# Nanobody design against a Hymenobacter thioredoxin domain-containing protein

The target is a thioredoxin domain-containing protein from Hymenobacter: MKIIDTNDEGLRTLIHDYPRVLAKFTSSNCPICELLAPPFERFALDTTYQTTAFLRLDASENPVARKMMDTKVAPFFVSYCRGQLVECDTLRTEEEVLQMLRQLQGCTDTAAVPV

The starting binder is a nanobody, numbered sequentially along its chain: QVQLQESGGGLVQAGGSLRLSCAASGSPVSERAITWYRQAPGKQREWVATMFPGGYTEYASSVEGRFTLSRDNAKNTVYLQMNSLKPEDTAVYYCNLKRRFRQYWGQGTQVTVSS

Co-folded model of the target and the binder:
Amino acid sequence: MKIIDTNDEGLRTLIHDYPRVLAKFTSSNCPICELLAPPFERFALDTTYQTTAFLRLDASENPVARKMMDTKVAPFFVSYCRGQLVECDTLRTEEEVLQMLRQLQGCTDTAAVPV
Amino acid sequence: QVQLQESGGGLVQAGGSLRLSCAASGSPVSERAITWYRQAPGKQREWVATMFPGGYTEYASSVEGRFTLSRDNAKNTVYLQMNSLKPEDTAVYYCNLKRRFRQYWGQGTQVTVSS
Repeated sequence: MKIIDTNDEGLRTLIHDYPRVLAKFTSSNCPICELLAPPFERFALDTTYQTTAFLRLDASENPVARKMMDTKVAPFFVSYCRGQLVECDTLRTEEEVLQMLRQLQGCTDTAAVPV
Repeated sequence: QVQLQESGGGLVQAGGSLRLSCAASGSPVSERAITWYRQAPGKQREWVATMFPGGYTEYASSVEGRFTLSRDNAKNTVYLQMNSLKPEDTAVYYCNLKRRFRQYWGQGTQVTVSS
């Protein structure tokens, strides 16, 4: 699936439009954002993740995305299952992104019941 | 290591208010997403609200405008202020901390709203 460049408003809508969403928040002057751009695109086109929407937001232009990150640095990743947060963190390597994707793929259509 | 303890539940008449607390140890509440879920008897666990590390908050549509998250970092505690309570808000409320591919749950606090 093609990466969707979006903003704060689009993020709110898109997390409800797809079963699974992985969003990458970038900033200016971010070498790790550039390092992870090729693997992020490669994962988006991988048929393993064809039901996952891959989003990209520039945190410098999106106050809500910035508020989600606080003092954490870009690239900041946020995953959603059926509009609900699964995980969020700054990731630095392709393997860390893949781990977040694997976690997200465990999302089912029904809410988890812990007990 | 990470432990969560909910408190503040109880019996309240419809239209009333309660404040739930989620006291955490072993991880700062400001560094991770903190989520409230609820589960009524015979129903699946339902997402209620999430606070992101930066303090951004998200709410389920059923509680938006009535429930408010807040945080006291010095006490390492997240609060859920519940106003205009309805009988359908009756449930056990659980707080949840998401820490890089792991989830931690409290034991829950009972909220009962009488008509």

All structures and binding effects here are computed, not measured, and may be mistaken.

Round 1. R32Y, E58G and R100P each replace a charged binder residue. Arg32 (CDR1) forms a salt bridge with target Asp89, Glu58 (CDR2) pairs with target Arg12 and hydrogen-bonds to Tyr80, and Arg100 (CDR3) bridges to target Asp89 and Glu96. In terms of binding, these mutations presumably make the nanobody far inferior to the reference, the best design so far and at this point the starting one. No reliable complex emerges, plausibly because so many salt bridges go at once.

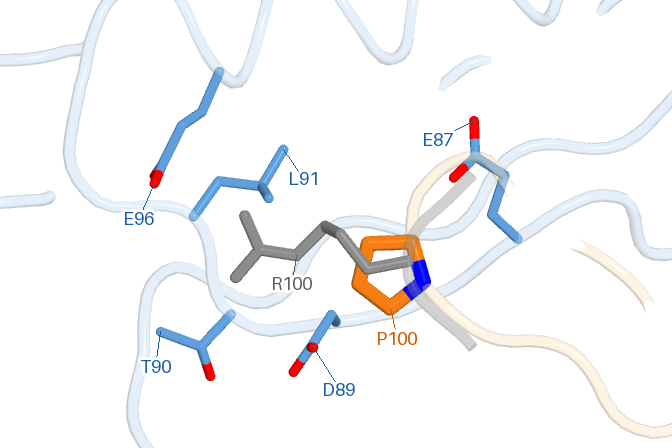
R100P beside target Glu87, Asp89 and Glu96, with the old side chain in gray, the new in orange and target residues in blue. Only one of the repeated predictions is pictured each time, with dashes for its possible hydrogen bonds; the description keeps to bonds found in a majority of the models.

Round 2. P53F and G54N alter CDR2, where Pro53 rests on target Cys88 and Gly54 grazes Lys67, Met68 and Asp70. R100K changes the CDR3 arginine that pairs with the target's two acids. The probable effect on binding is a severe impairment. The variant has no dependable pose. Larger residues may crowd CDR2, and lysine may span two carboxylates less well than arginine's broad guanidinium group.

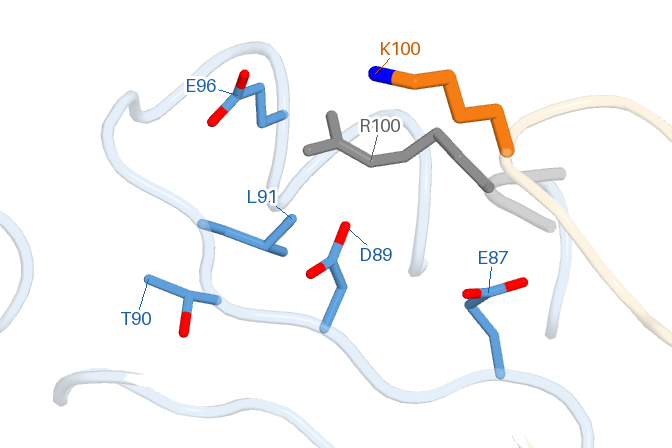
R100K near target Asp89 and Glu96, with the variant overlaid on the reference pose.

Round 3. T50S trims a CDR2 residue that only brushes target Leu85, and K98R replaces a CDR3 lysine lying against target Leu85 and Val86. Predicted affinity goes up, and the variant becomes the reference. Ser50 now packs against the target's Leu85, and Arg98 against its Val86. Losing a methyl group may let the binder settle closer to this target strand, though either mutation could be responsible.

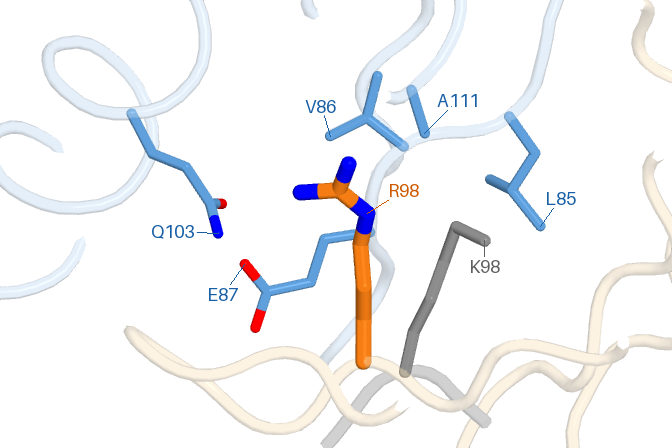
K98R alongside target Leu85, Val86 and Glu87.

Round 4. S50E and F52L change two CDR2 residues that touch target Leu85, with Phe52 also reaching Met68, Val78 and Cys88. The pair likely disfavors complex formation strongly. The model finds no convincing arrangement. Glutamate would bring a charge to a nonpolar patch, and leucine probably covers that patch less fully than an aromatic ring.

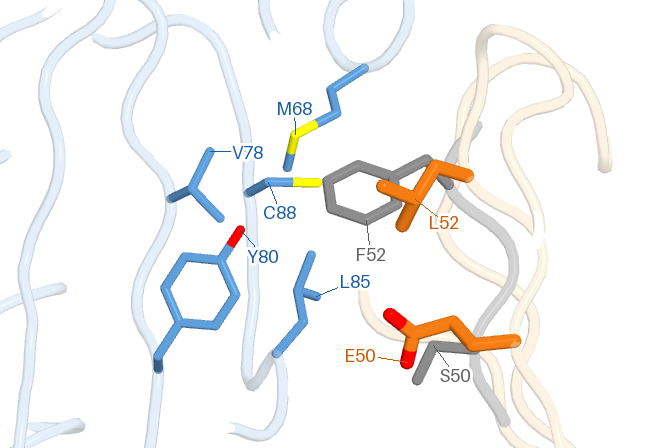
F52L and S50E among target Met68, Val78, Leu85 and Cys88.

Round 5. G54Q and Y56R fall in CDR2, where Gly54 skims target Asp70 and Tyr56 lies on target Val64, Lys67 and Met68. They may render the binder much less potent than the reference. No pose can be trusted. Arginine would sit near the target's positive Arg12 and Lys67, but the loss of a flexible glycine is also a possible cause.

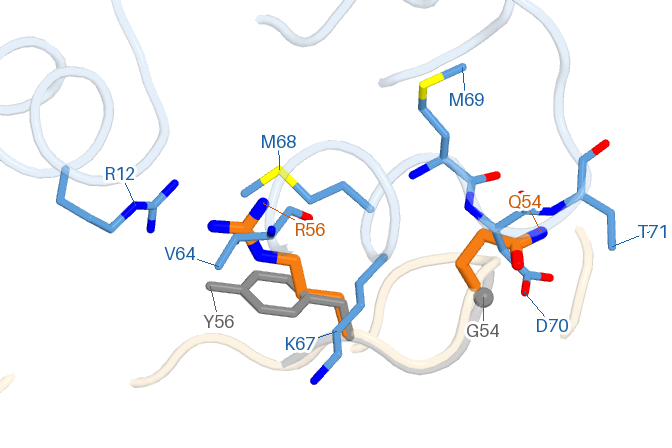
Y56R and G54Q near target Arg12, Lys67, Met68 and Asp70, with the variant overlaid on the reference pose.

Round 6. I34V in CDR1 comes with R99E and R102T in CDR3. Of the old residues, only Arg99 reaches the target, touching Glu87 lightly. Modelled in complex, the variant is seemingly a stronger binder, and it takes over as the reference. None of the new residues makes a lasting contact, so contacts do not explain the gain. An indirect effect on loop shape or charge is possible.

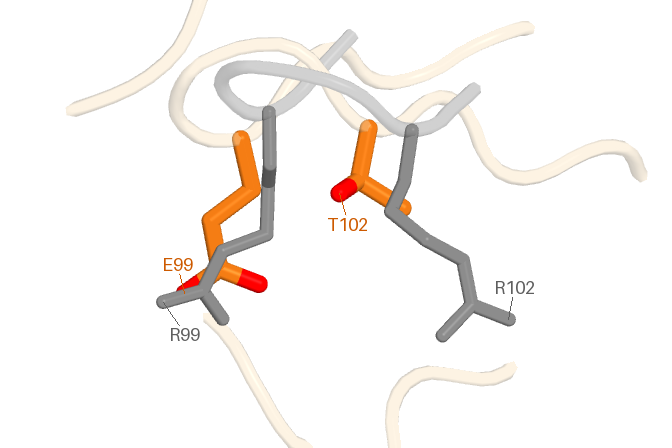
R99E and R102T, with no target residue near enough to draw.

Round 7. P53K, G55A and Y56W all lie in CDR2. Pro53 contacts target Cys88, Gly55 has no steady partner, and Tyr56 covers target Val64, Lys67 and Met68. For binding the target, the variant is presumably far inferior to the reference. Its placement is too uncertain to read contacts from. Added bulk and the loss of both a proline and a glycine may distort the loop.

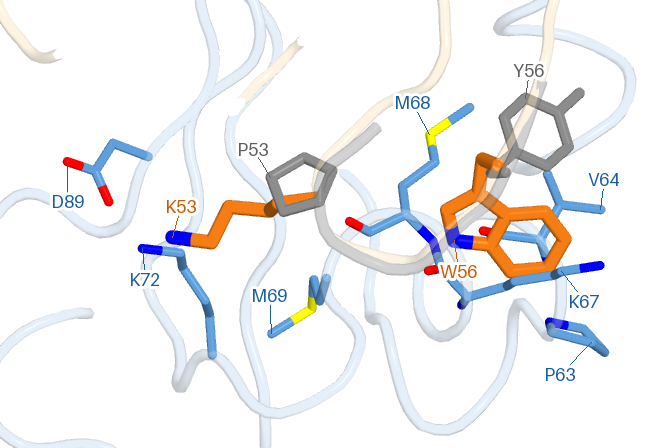
Y56W and P53K near target Lys67, Met68 and Lys72, with the variant overlaid on the reference pose.

Round 8. A33E replaces a CDR1 alanine at the edge of target Leu85 and Cys88, and F52R replaces the CDR2 ring seated on those residues, Met68 and Val78. The likely result is a major impairment of binding. No credible complex forms in the model. Both mutations put charge against a hydrophobic surface, where shedding water would be costly.

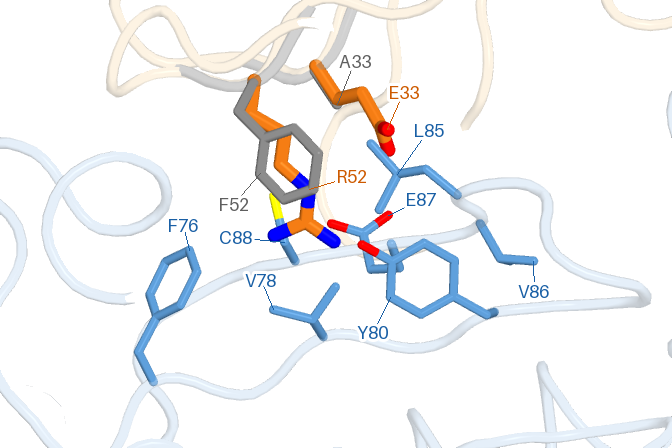
F52R and A33E by target Val78, Leu85 and Cys88, with the variant overlaid on the reference pose.

Round 9. P53V, G54E and Y56D change the CDR2 residues facing target Cys88 and the stretch from Val64 to Asp70. Predicted affinity drops steeply. The binder moves to a different pose, with Val53 on target Asp17, Glu54 on Tyr18 and Asp56 just reaching Pro19 and Thr51. The reshaped, more acidic loop probably no longer suits the original site.

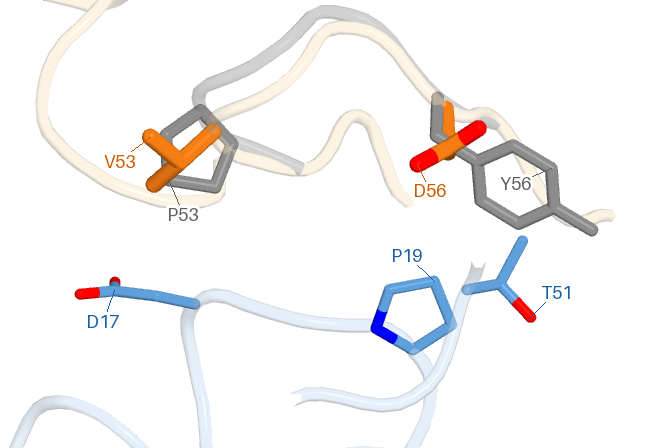
Y56D and P53V near target Asp17, Pro19 and Thr51, with the reference overlaid on the variant's pose.

Round 10. S50G and Y56K alter the CDR2 contacts with target Leu85 and with Val64, Lys67 and Met68. F101Y adds a hydroxyl to the CDR3 ring lying on target Glu87, Gln99 and Met100. Together they likely leave complex formation about unaffected, and the reference stands. Gly50 only grazes target Leu85, Lys56 keeps Val64 and Met68 but nears the like-charged Arg12, and Tyr101 rests on Gln99 with a backbone hydrogen bond to Gln103. Binder Glu31 gains a salt bridge to target Lys72, while binder Arg100 loses its bridge to Asp89. Such gains and losses may cancel.

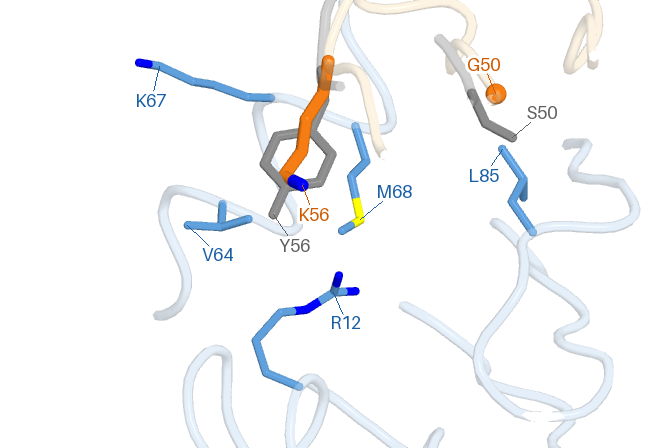
Y56K and S50G near target Arg12, Val64, Met68 and Leu85.

Round 11. S50T restores threonine where the binder's Ser50 meets target Leu85. R98H replaces the CDR3 arginine that lies on target Val86 and hydrogen-bonds to its backbone. The pair may leave the binder far less potent than the reference. Yet these contacts all survive, and His98 adds a hydrogen bond to target Glu87, so the contacts do not account for the drop.

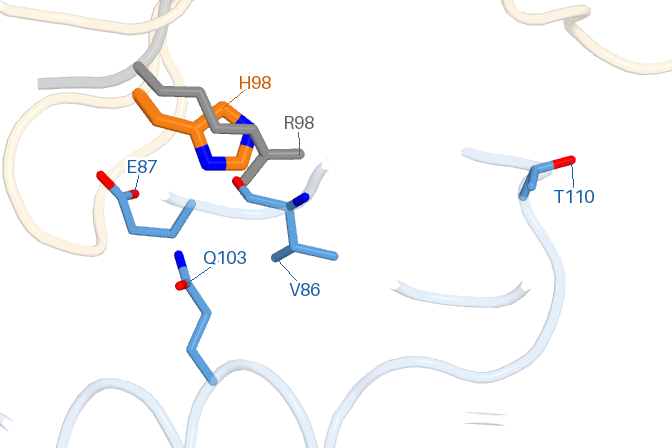
R98H beside target Val86, Glu87 and Gln103.

Round 12. G55L changes a CDR2 glycine with no steady contact. R100S and F101S shorten the CDR3 residues that pair with target Asp89 and Glu96 and cover Glu87, Gln99 and Met100. The modelled variant appears to be a much weaker binder. It docks differently, with both serines barely reaching target Arg12 and with Leu55 lacking a partner. Serine supplies neither a charge nor a broad nonpolar face, which probably frees CDR3 from its site.

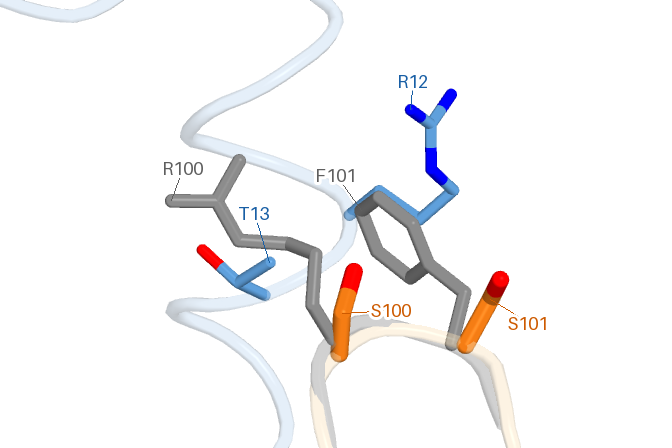
R100S and F101S near target Arg12 and Thr13, with the reference overlaid on the variant's pose.

Round 13. Y56P replaces the CDR2 tyrosine on target Val64, Lys67 and Met68, and R98V replaces the CDR3 arginine bonded to the backbone of target Val86. In binding terms the result is presumably superior, and it becomes the reference. Pro56 retains target Lys67 and Met68, and Val98 lies against Glu87. Binder Ala33 now packs against target Leu85, and the backbones of binder Arg100 and Phe101 both hydrogen-bond to Glu87. The compact residues may let the loops sit closer to the target strand, with proline perhaps stiffening CDR2.

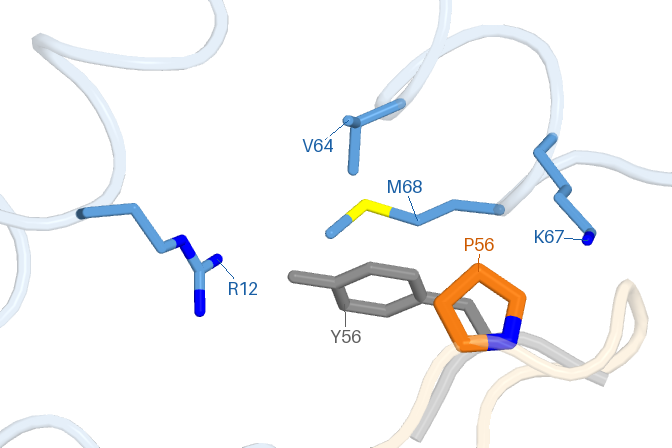
Y56P near target Val64, Lys67 and Met68.

Round 14. P28K changes a CDR1 proline with no steady target contact, and V98R puts arginine back where valine touches target Glu87. The probable effect is impaired binding. Lys28 finds no partner, while Arg98 contacts target Val86 and Glu87. The binder loses Ala33's packing on target Leu85, Arg100's backbone bond to Glu87 and Phe101's contact with Leu91. The long side chain at 98 may displace its neighbors.

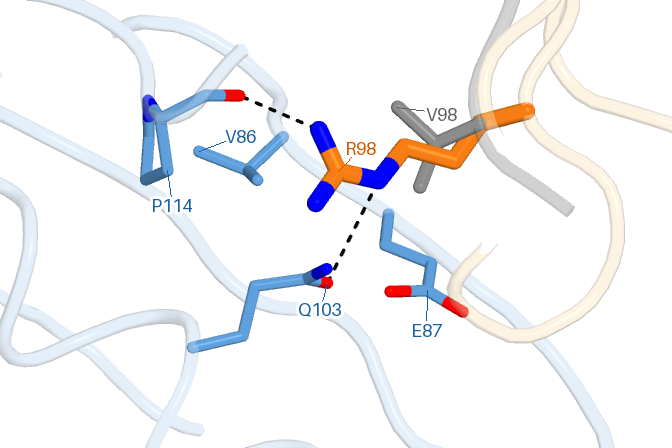
V98R beside target Val86, Glu87 and Gln103.

Round 15. R32E reverses the CDR1 charge that pairs with target Asp89 and lies near Lys72. F52I and P53Y change the CDR2 residues on the target's nonpolar patch around Cys88. Predicted affinity falls sharply, with no well-defined pose. Glutamate could suit target Lys72 but would repel Asp89, and the other two mutations may spoil the fit to the patch.

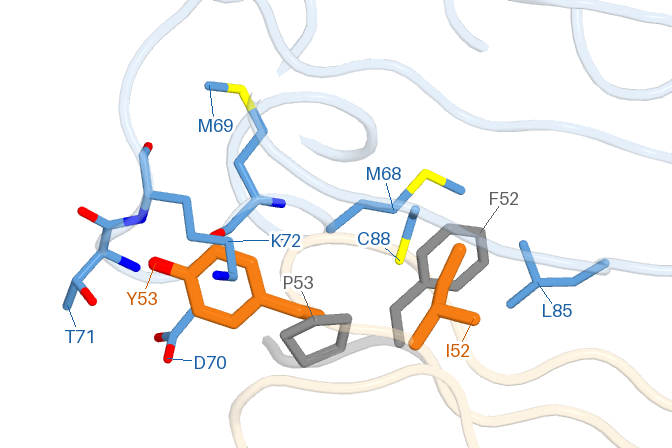
F52I and P53Y near target Met68, Leu85 and Cys88, with the variant overlaid on the reference pose.

Round 16. G54I and E99Q change binder residues in light contact with the target, the first at Lys67, Met68 and Asp70 and the second at Glu87. F101L replaces the CDR3 ring on target Leu91, Glu96, Gln99 and Met100. The set likely weighs heavily against complex formation. The model cannot place the variant with confidence. Leucine may fill the ring's site poorly, or branched isoleucine may not fit where glycine did.

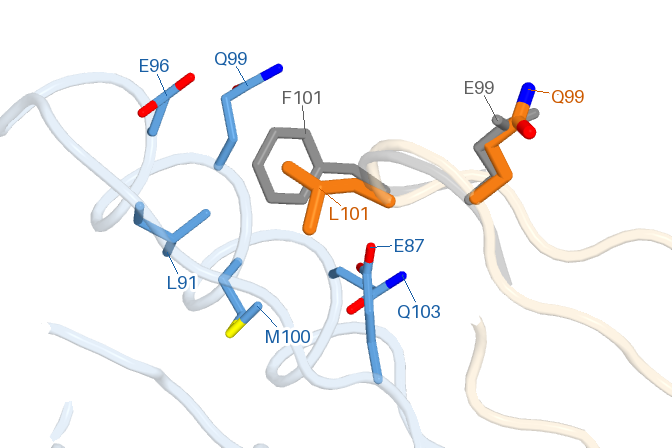
F101L and E99Q near target Glu87, Leu91 and Met100, with the variant overlaid on the reference pose.

Round 17. V98R and Q103I alter CDR3, where Val98 contacts target Glu87 and the binder's Gln103 brushes target Val86. They may make the binder less potent than the reference. Ile103 has no steady contact, while Arg98 lies on target Val86 and Glu87 and hydrogen-bonds to the target's own Gln103. Binder Arg100 and Phe101 both lose their backbone bonds to Glu87. The resemblance to round 14 suggests that arginine at 98 is the cause, although neither round tests it alone.

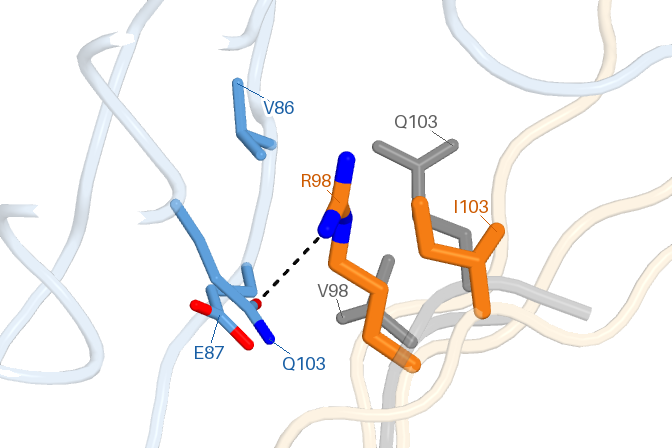
V98R and Q103I near target Val86, Glu87 and Gln103.

The best design overall comes from round 13 and carries I34V, T50S, Y56P, K98V, R99E and R102T. It has a confidently modelled interface and is predicted to bind far better than the start.

Its sequence is: QVQLQESGGGLVQAGGSLRLSCAASGSPVSERAVTWYRQAPGKQREWVASMFPGGPTEYASSVEGRFTLSRDNAKNTVYLQMNSLKPEDTAVYYCNLVERFTQYWGQGTQVTVSS

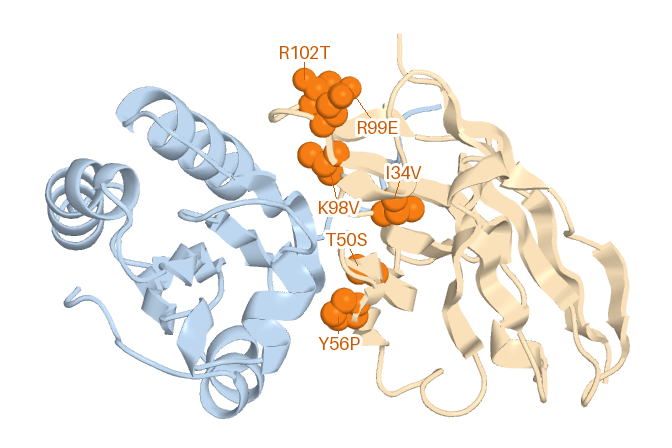
The final complex, with the target in pale blue, the binder in pale orange and side chains that differ from the start as orange spheres.

The predictions favor a binder that fits closely along the target strand from Leu85 to Asp89, with aromatic residues on either side. Binder Phe52 covers the nonpolar patch of target Met68, Val78, Leu85 and Cys88, helped by Pro53 and small residues at 33 and 50. Binder Phe101 lies on target Leu91, Gln99 and Met100, and tyrosine appears tolerable in its place. The binder's Arg32 and Arg100 meet target Asp89, Arg100 also reaches Glu96, and binder Glu58 pairs with target Arg12. Compact proline at 56 and valine at 98 are favored together, alongside backbone hydrogen bonds from CDR3 to target Glu87. In the framework, Trp47 rests on target Gln84, while Arg45 and Trp105 meet the target's C-terminal tail.

The predictions argue against placing charge on the nonpolar patch, removing the aromatic rings at binder positions 52 and 101, or returning to arginine at 98 once Pro56 is present. Every variant that replaces binder Arg32, Pro53, Gly54, Gly55, Glu58 or Arg100 is also predicted to bind far worse. Because the mutations always come in groups, these preferences for individual positions remain inferences.